The target is a TIGR02444 family protein from a Pseudomonadota bacterium.

Target sequence: MNELPAHPFWGWSLEIYGRPGVEETLLDLQDRLGLDVNLLLFACWTGATGRGRLAGGEWTRLIDGTADWRANVVEPLRAIRRHLKDLGDKPGATALYETIKALELEAEHAAQLAIACMATDIGESDVAAAIQIADASANLEGCIAAAGLSLSDGDRALLISLARGCCGCPQA

Starting nanobody, numbered sequentially along the chain: QVQLQESGGGLVQPGGSLRLSCAASGDVLDIFFMGWYRQSPGKQRELVATILFSGSKYHVYSVKGRFTISRENAKNAWYLQMNSLKPEDTGVYYCHAYLERPGPSWGQGTQVTVSS

The two are predicted to dock like this:
């Protein structure tokens, strides 16, 4: 039985996450730059589905509107889970670790639902893969800029690679 | 680190069924979710289905209603039940585990061939 609601953004995220290089790049950006993987995925999703580009003010609104949930629900659950892993021998630690891990996943899913709800009626359209990639790349840069970060040339190359991985597969 | 081993592939006629298994060993508590992916001849590897540790499931549209992902808690095993198989389902099927560290893990794959 499916205990979580299906959602176009969430389902798309699950499909994309296993593509070559996508998971690794998202984790690198999260770990090195403190970026929210769900916002990075949303930036790619809007480009990949033909929804175009969001303005920088819209990225600021999405970041601000999800910051409390990330800081006060997702990240504390992650910290508890990681600490429980370190306590491995303590009686009950494994069972509690597994319970907290499940709650963390549900909190991440809820974060995605919030992003999708805040980013109002965005219509899908069928556009060429080159346009999808360009739009996803622009959205990634807009999101990162709204988070107050400057990109190195190496980081810009990573974003283009991520956008290509999240959009259609053009012929090599 | 986690090691994954797929089994259960084979040759089957259209309309037939197969059950793929993925056995996990090593640091299995690190697994957040599992996916089944497939790679058809001449194509990129694509998601087929995923199951979160919470039990939540997702199946791509092309297999929805025909394939079912499941987990057997006691055995650290995951399954893909494939019914009503079609020639376009032919490919190598991989199980994939998402781990926070050291990163994702993949099995070596099991061949599924659907032909008359």
């Amino acid at each position: 039985m499916n205990e979580l609601p299906a959602h176009p953004f969430w389902g798309w995220s699950l499909e994309i996450y296993g593509r070559p290089g996508v998971e690794e790049t998202l984790l690198d950006l999260q770990d090195r730059l403190g970026l929210d993987v769900n916002l990075l995925l949303f930036a790619c999703w809007t480009g990949a589905t033909g929804r175009g580009r969001l303005a920088g003010g819209e990225w600021t609104r999405l970041i601000d509107g999800t910051a409390d949930w990330r800081a006060n629900v997702v990240e504390p659950l992650r910290a508890i889970r990681r600490h429980l892993k370190d306590l491995g021998d303590k009686p009950g630690a494994t069972a509690l670790y597994e319970t907290i891990k499940a709650l963390e996943l549900e909190a991440e899913h809820a974060a995605q639902l919030a992003i999708a709800c805040m980013a109002t009626d965005i219509g899908e359209s069928d556009v060429a893969a080159a346009i999808q990639i360009a739009d996803a790349s622009a959205n990634l840069e807009g999101c990162i800029a709204a988070a107050g970060l400057s990109l190195s040339d190496g980081d810009r190359a990573l974003l283009i690679s991520l956008a290509r991985g999240c959009c259609g597969c053009p012929q090599a | 680190q986690v090691q994954l081993q797929e089994s259960g592939g084979g040759l089957v006629q259209p309309g037939g069924s197969l059950r793929l298994s993925c056995a996990a060993s090593g640091d299995v508590l690190d697994i957040f979710f599992m996916g089944w992916y497939r790679q058809s001849p001449g194509k990129q590897r694509e998601l087929v289905a995923t199951i979160l540790f919470s039990g939540s499931k997702y199946h791509v549209y092309s297999v929805k209603g025909r394939f079912t992902i499941s987990r057997e808690n006691a055995k650290n095993a995951w399954y893909l039940q494939m019914n009503s198989l079609k020639p376009e389902d032919t490919g190598v099927y991989y199980c994939h585990a998402y781990l926070e560290r050291p990163g994702p893990s993949w099995g070596q794959g099991t061949q599924v061939t659907v032909s008359s």

Every structure and binding outcome described here is a computational prediction, not a measurement.

The first trial combines F32W in CDR1 with F53V in CDR2, and predicted affinity increases. Like the phenylalanine before it, W32 lies against target R81 and K101, but it meets E104 in place of L105. Its broad ring plausibly suits these long side chains. V53 gives up the old contacts with target E98 and K101 and only grazes A102 and L105. Either substitution could account for the gain, and the pair becomes the parent.

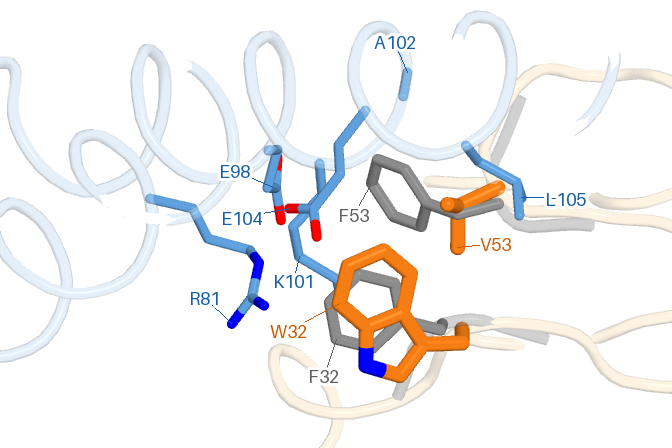
F32W and F53V near target R81, E98, K101, E104 and L105, with old side chains gray, new ones orange and target residues blue. Throughout, dashed lines are the polar contacts of just the one model drawn; only those that persist from model to model count as bonds in the text.

Next come I31M in CDR1 and P104N in CDR3, giving a better predicted binder. M31 keeps the same backbone hydrogen bond to target K101. Whereas proline only brushed target G18 and E23, the asparagine amide forms a hydrogen bond to the backbone of target Y17. That bond is the visible gain, though methionine may also contribute. Both substitutions are kept.

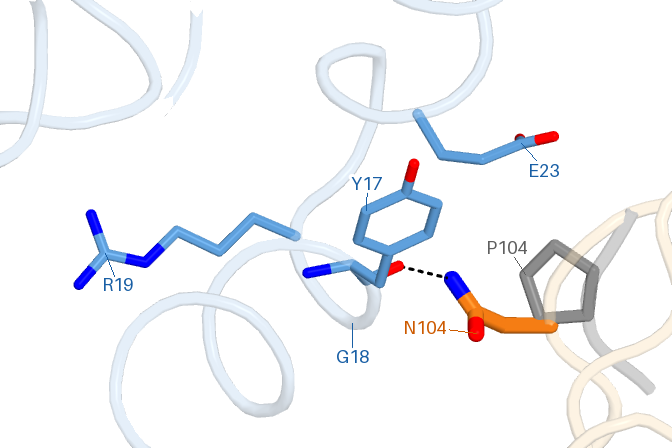
P104N beside target Y17, G18 and E23.

With S54T in CDR2, the design ranks higher. Threonine retains serine's contacts with target A102 and E106 and adds L105, suggesting that its extra methyl group fills a small hydrophobic space. Elsewhere, binder F33 reaches target L105, and binder E100 regains salt bridges to target R81 and R82. T54 joins the parent.

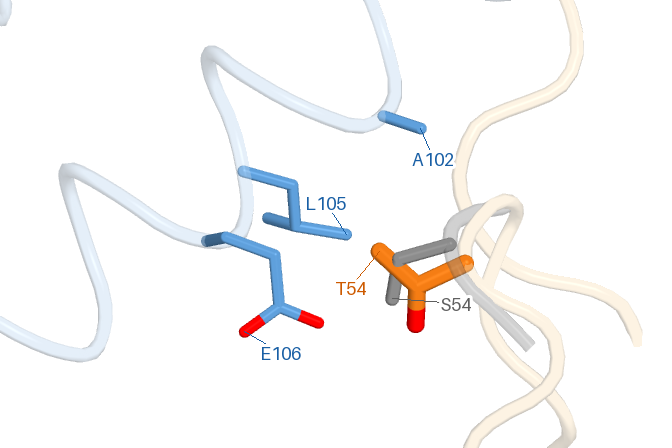
S54T with target A102, L105 and E106.

Pairing E100H with N104L in CDR3 makes predicted affinity decrease sharply. Histidine rests against target L27, giving up glutamate's salt bridges to R81 and R82. Leucine touches target G18 but has no side-chain group to hydrogen bond with the Y17 backbone. Both trade polar bonds for simple packing, and either could be costly. The parent stays unchanged.

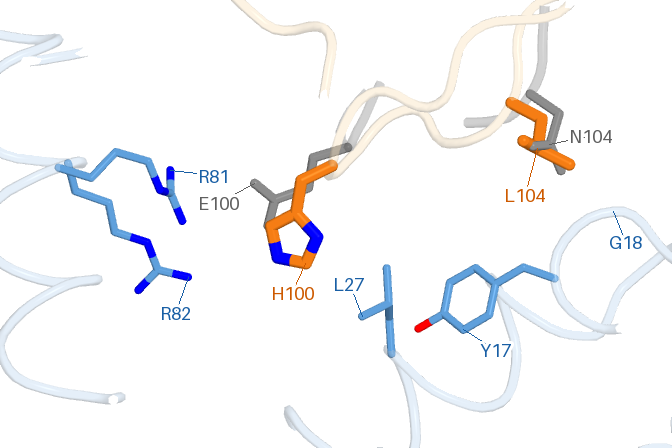
E100H and N104L among target Y17, G18, L27, R81 and R82.

F33V, in CDR1, yields a much poorer predicted binder and is discarded. The phenylalanine ring spans target L14, Y17 and L105, while valine makes no lasting contact. Since nothing else is substituted, this trial suggests that hydrophobic character is insufficient here without the reach of a large side chain.

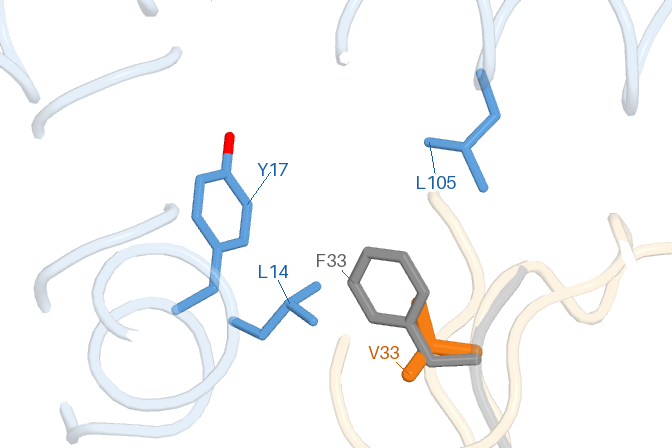
F33V facing target L14, Y17 and L105.

When F33G accompanies E100R, predicted affinity is far lower. Glycine leaves the ring's hydrophobic patch vacant. Arginine exchanges the salt bridges to target R81 and R82 for others to E104 and E108, but also brings its positive charge close to target R78. Given the valine result, losing F33 may be explanation enough, so the cost of charge reversal is uncertain. Neither substitution is kept.

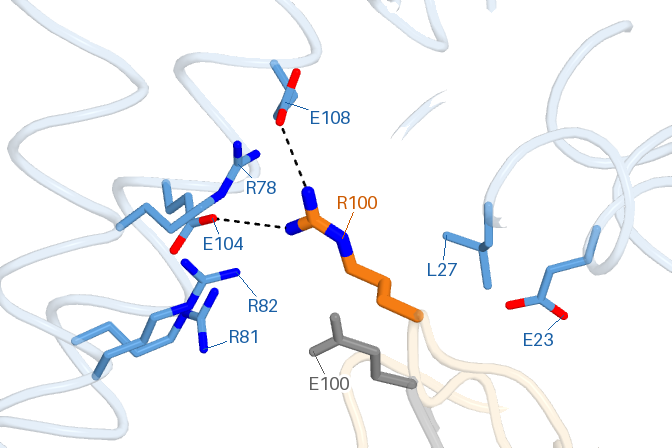
E100R among target R78, R81, R82, E104 and E108.

The CDR3 substitution Y98R ranks lower than the parent and is dropped. Arginine still lies against target Y17 and E23, and turns tyrosine's hydrogen bond with E23 into a salt bridge. However, binder N104 loses its bond to the target backbone, and binder E100 shifts from target R82 toward K85 and Y97. The flat ring may hold the surrounding loop in place better than a flexible chain does.

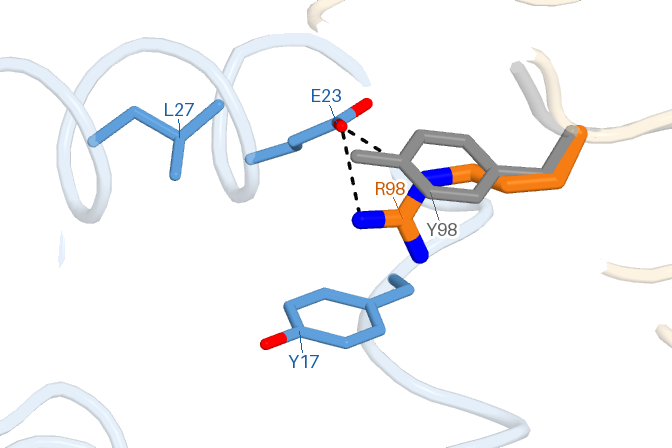
Y98R with target Y17, E23 and L27.

Predicted affinity falls steeply with T50I in CDR2 plus G103N in CDR3. Isoleucine makes fuller contact with target L14 than threonine did, while asparagine loses glycine's faint touch on target E23. Binder F33, Y37 and Y58 each lose an interaction. Added bulk at either site may disturb the fit, and the parent is retained.

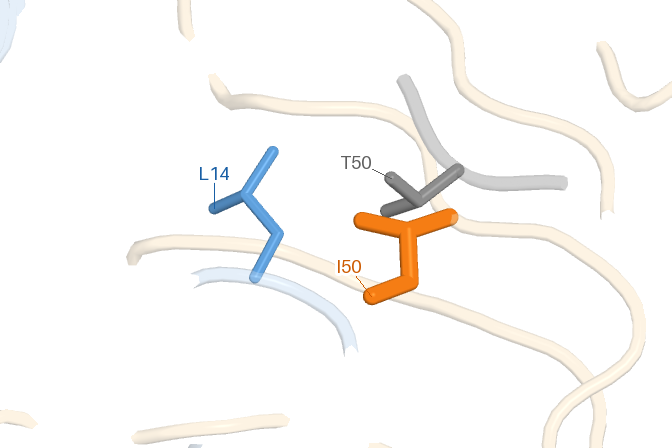
T50I beside target L14.

F33Y together with G103A makes a poorer predicted binder. Tyrosine only skims target L14 and Y17 and no longer contacts L105, perhaps because its hydroxyl is hard to accommodate in that hydrophobic patch. Alanine settles against target E23, and binder R101 gains a salt bridge to target D31. The weakened ring contacts are a plausible cause, though alanine could share responsibility. The pair is set aside.

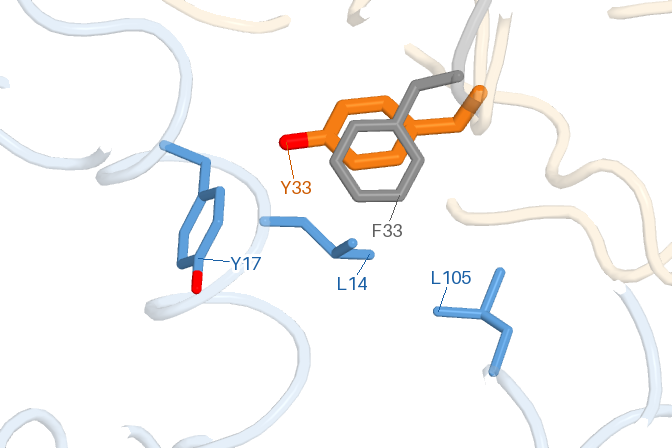
F33Y near target L14, Y17 and L105.

After L29I in CDR1, predicted affinity is about the same. Isoleucine keeps the contact with target T94 and the backbone hydrogen bond to K101, and touches Y97 instead of E98. Binder F33 slips off target L105 at no evident cost. Either isomer seems to serve, and the parent keeps leucine.

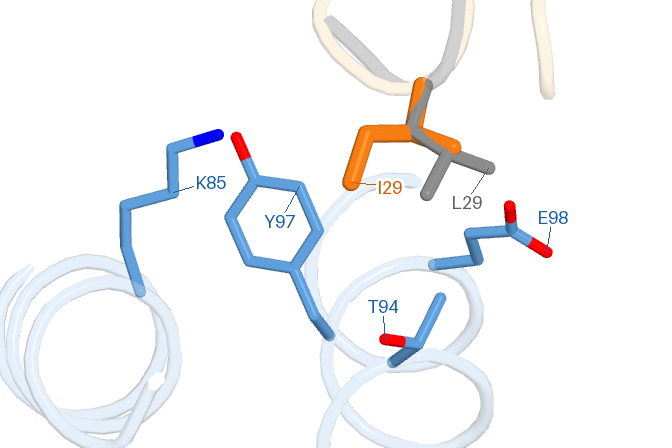
L29I beside target T94, Y97 and E98.

A design carrying D30V in CDR1 and V53I in CDR2 ranks far lower and is not pursued. Valine cannot reproduce aspartate's salt bridge to target K85 or its hydrogen bond to Y97. Isoleucine sits more firmly against target K101 and A102, while binder F33, Y37 and Y58 lose interactions. Removing the carboxylate is a likely cause, but this trial cannot separate it from the extra bulk.

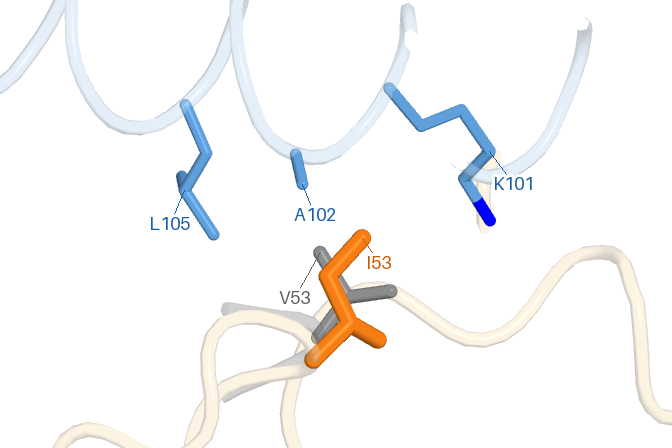
V53I with target K101, A102 and L105.

Combining T54L with N104H leaves predicted affinity much lower. Leucine keeps target A102 but trades L105 and E106 for L103. Histidine touches target G18 without asparagine's bond to the Y17 backbone. The whole nanobody shifts on the target, suggesting that one or both larger side chains fit poorly. The parent stands.

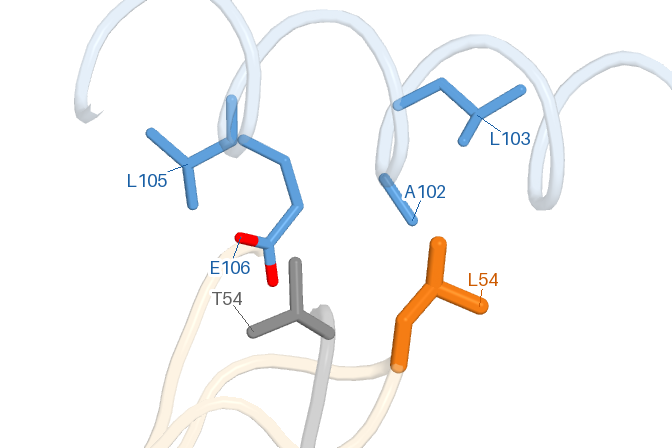
T54L among target A102, L103, L105 and E106.

With L29S and the CDR2 substitution L52E, predicted affinity decreases. Serine preserves the backbone hydrogen bond to target K101 but loses leucine's contacts with T94 and E98. Glutamate still touches target W10 and L105 and adds a hydrogen bond to W10, but leaves L14. Lost packing at position 29 or a charge in hydrophobic surroundings at 52 could explain the result. Neither goes forward.

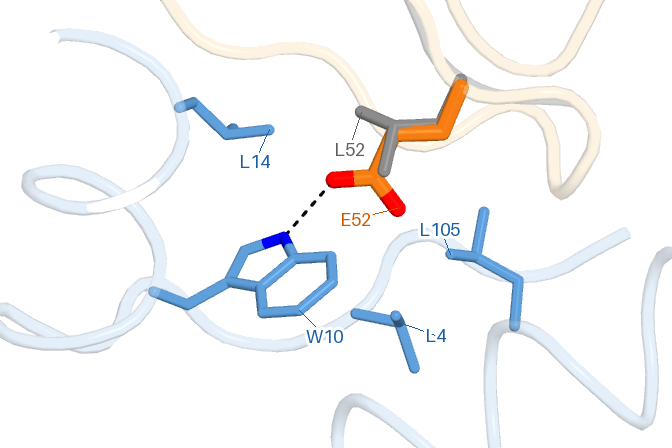
L52E near target W10, L14 and L105.

L52P alone ranks about level with the parent, which is kept. Leucine's contacts with target W10, L14 and L105 shrink to a light touch on L105. The contacts do not explain why this costs so little, but leucine's packing here appears dispensable.

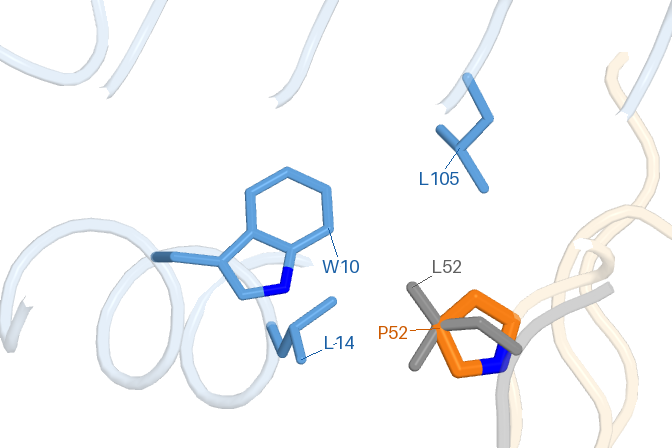
L52P with target W10, L14 and L105.

The CDR2 substitution Y58K produces a far poorer predicted binder and is not adopted. Tyrosine covers target G11, L14 and E15 and hydrogen bonds to E15, whereas lysine touches only G11. Despite its complementary charge, lysine forms no salt bridge with E15, and binder V60 also loses contact with that residue. The ring and its hydroxyl seem to matter more than a nearby opposite charge.

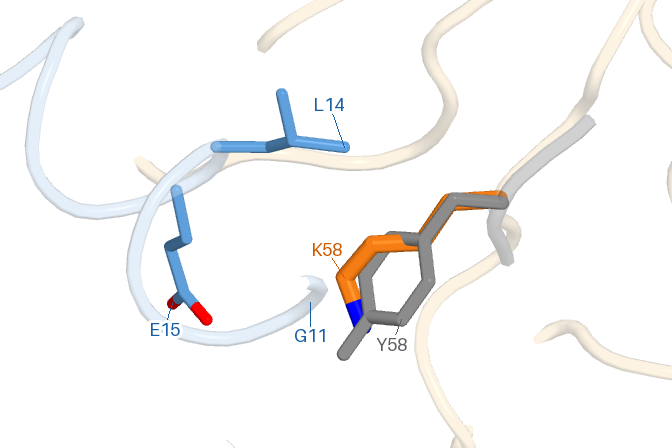
Y58K beside target G11, L14 and E15.

The best design overall carries I31M, F32W, F53V, S54T and P104N. It ranks far higher than the start, and its interface is predicted with confidence.

Final sequence: QVQLQESGGGLVQPGGSLRLSCAASGDVLDMWFMGWYRQSPGKQRELVATILVTGSKYHVYSVKGRFTISRENAKNAWYLQMNSLKPEDTGVYYCHAYLERPGNSWGQGTQVTVSS

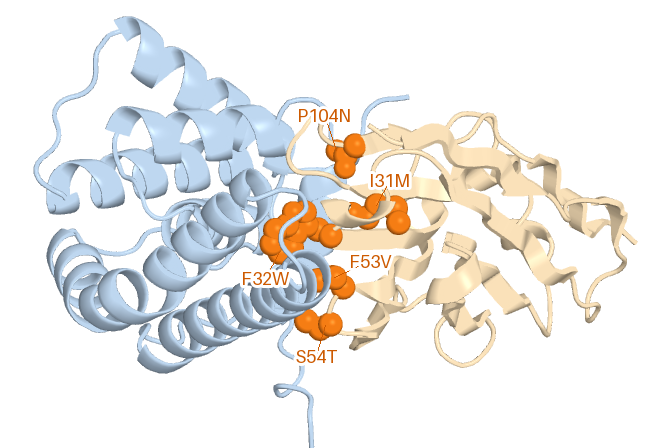
The final complex, with the target pale blue, the binder pale orange and side chains that differ from the start as orange spheres.

The predictions favor aromatic rings at the heart of this interface: binder F33 against target L14, Y17 and L105, binder Y58 over target L14 and E15, and binder Y98 against target Y17 and E23. Single substitutions support each of these, and threonine over serine at binder position 54, beside target A102, L105 and E106.

Less certainly, because the evidence comes from paired substitutions, they favor acidic binder residues at 30 and 100 facing target K85, R81 and R82, tryptophan at 32, and asparagine at 104 to bond with the target backbone. Binder position 29 accepts leucine or isoleucine, and 52 tolerates proline. The models argue against shrinking F33 or replacing either tyrosine with a flexible positive side chain, and suggest caution about further bulk at binder positions 50, 53, 54, 103 and 104.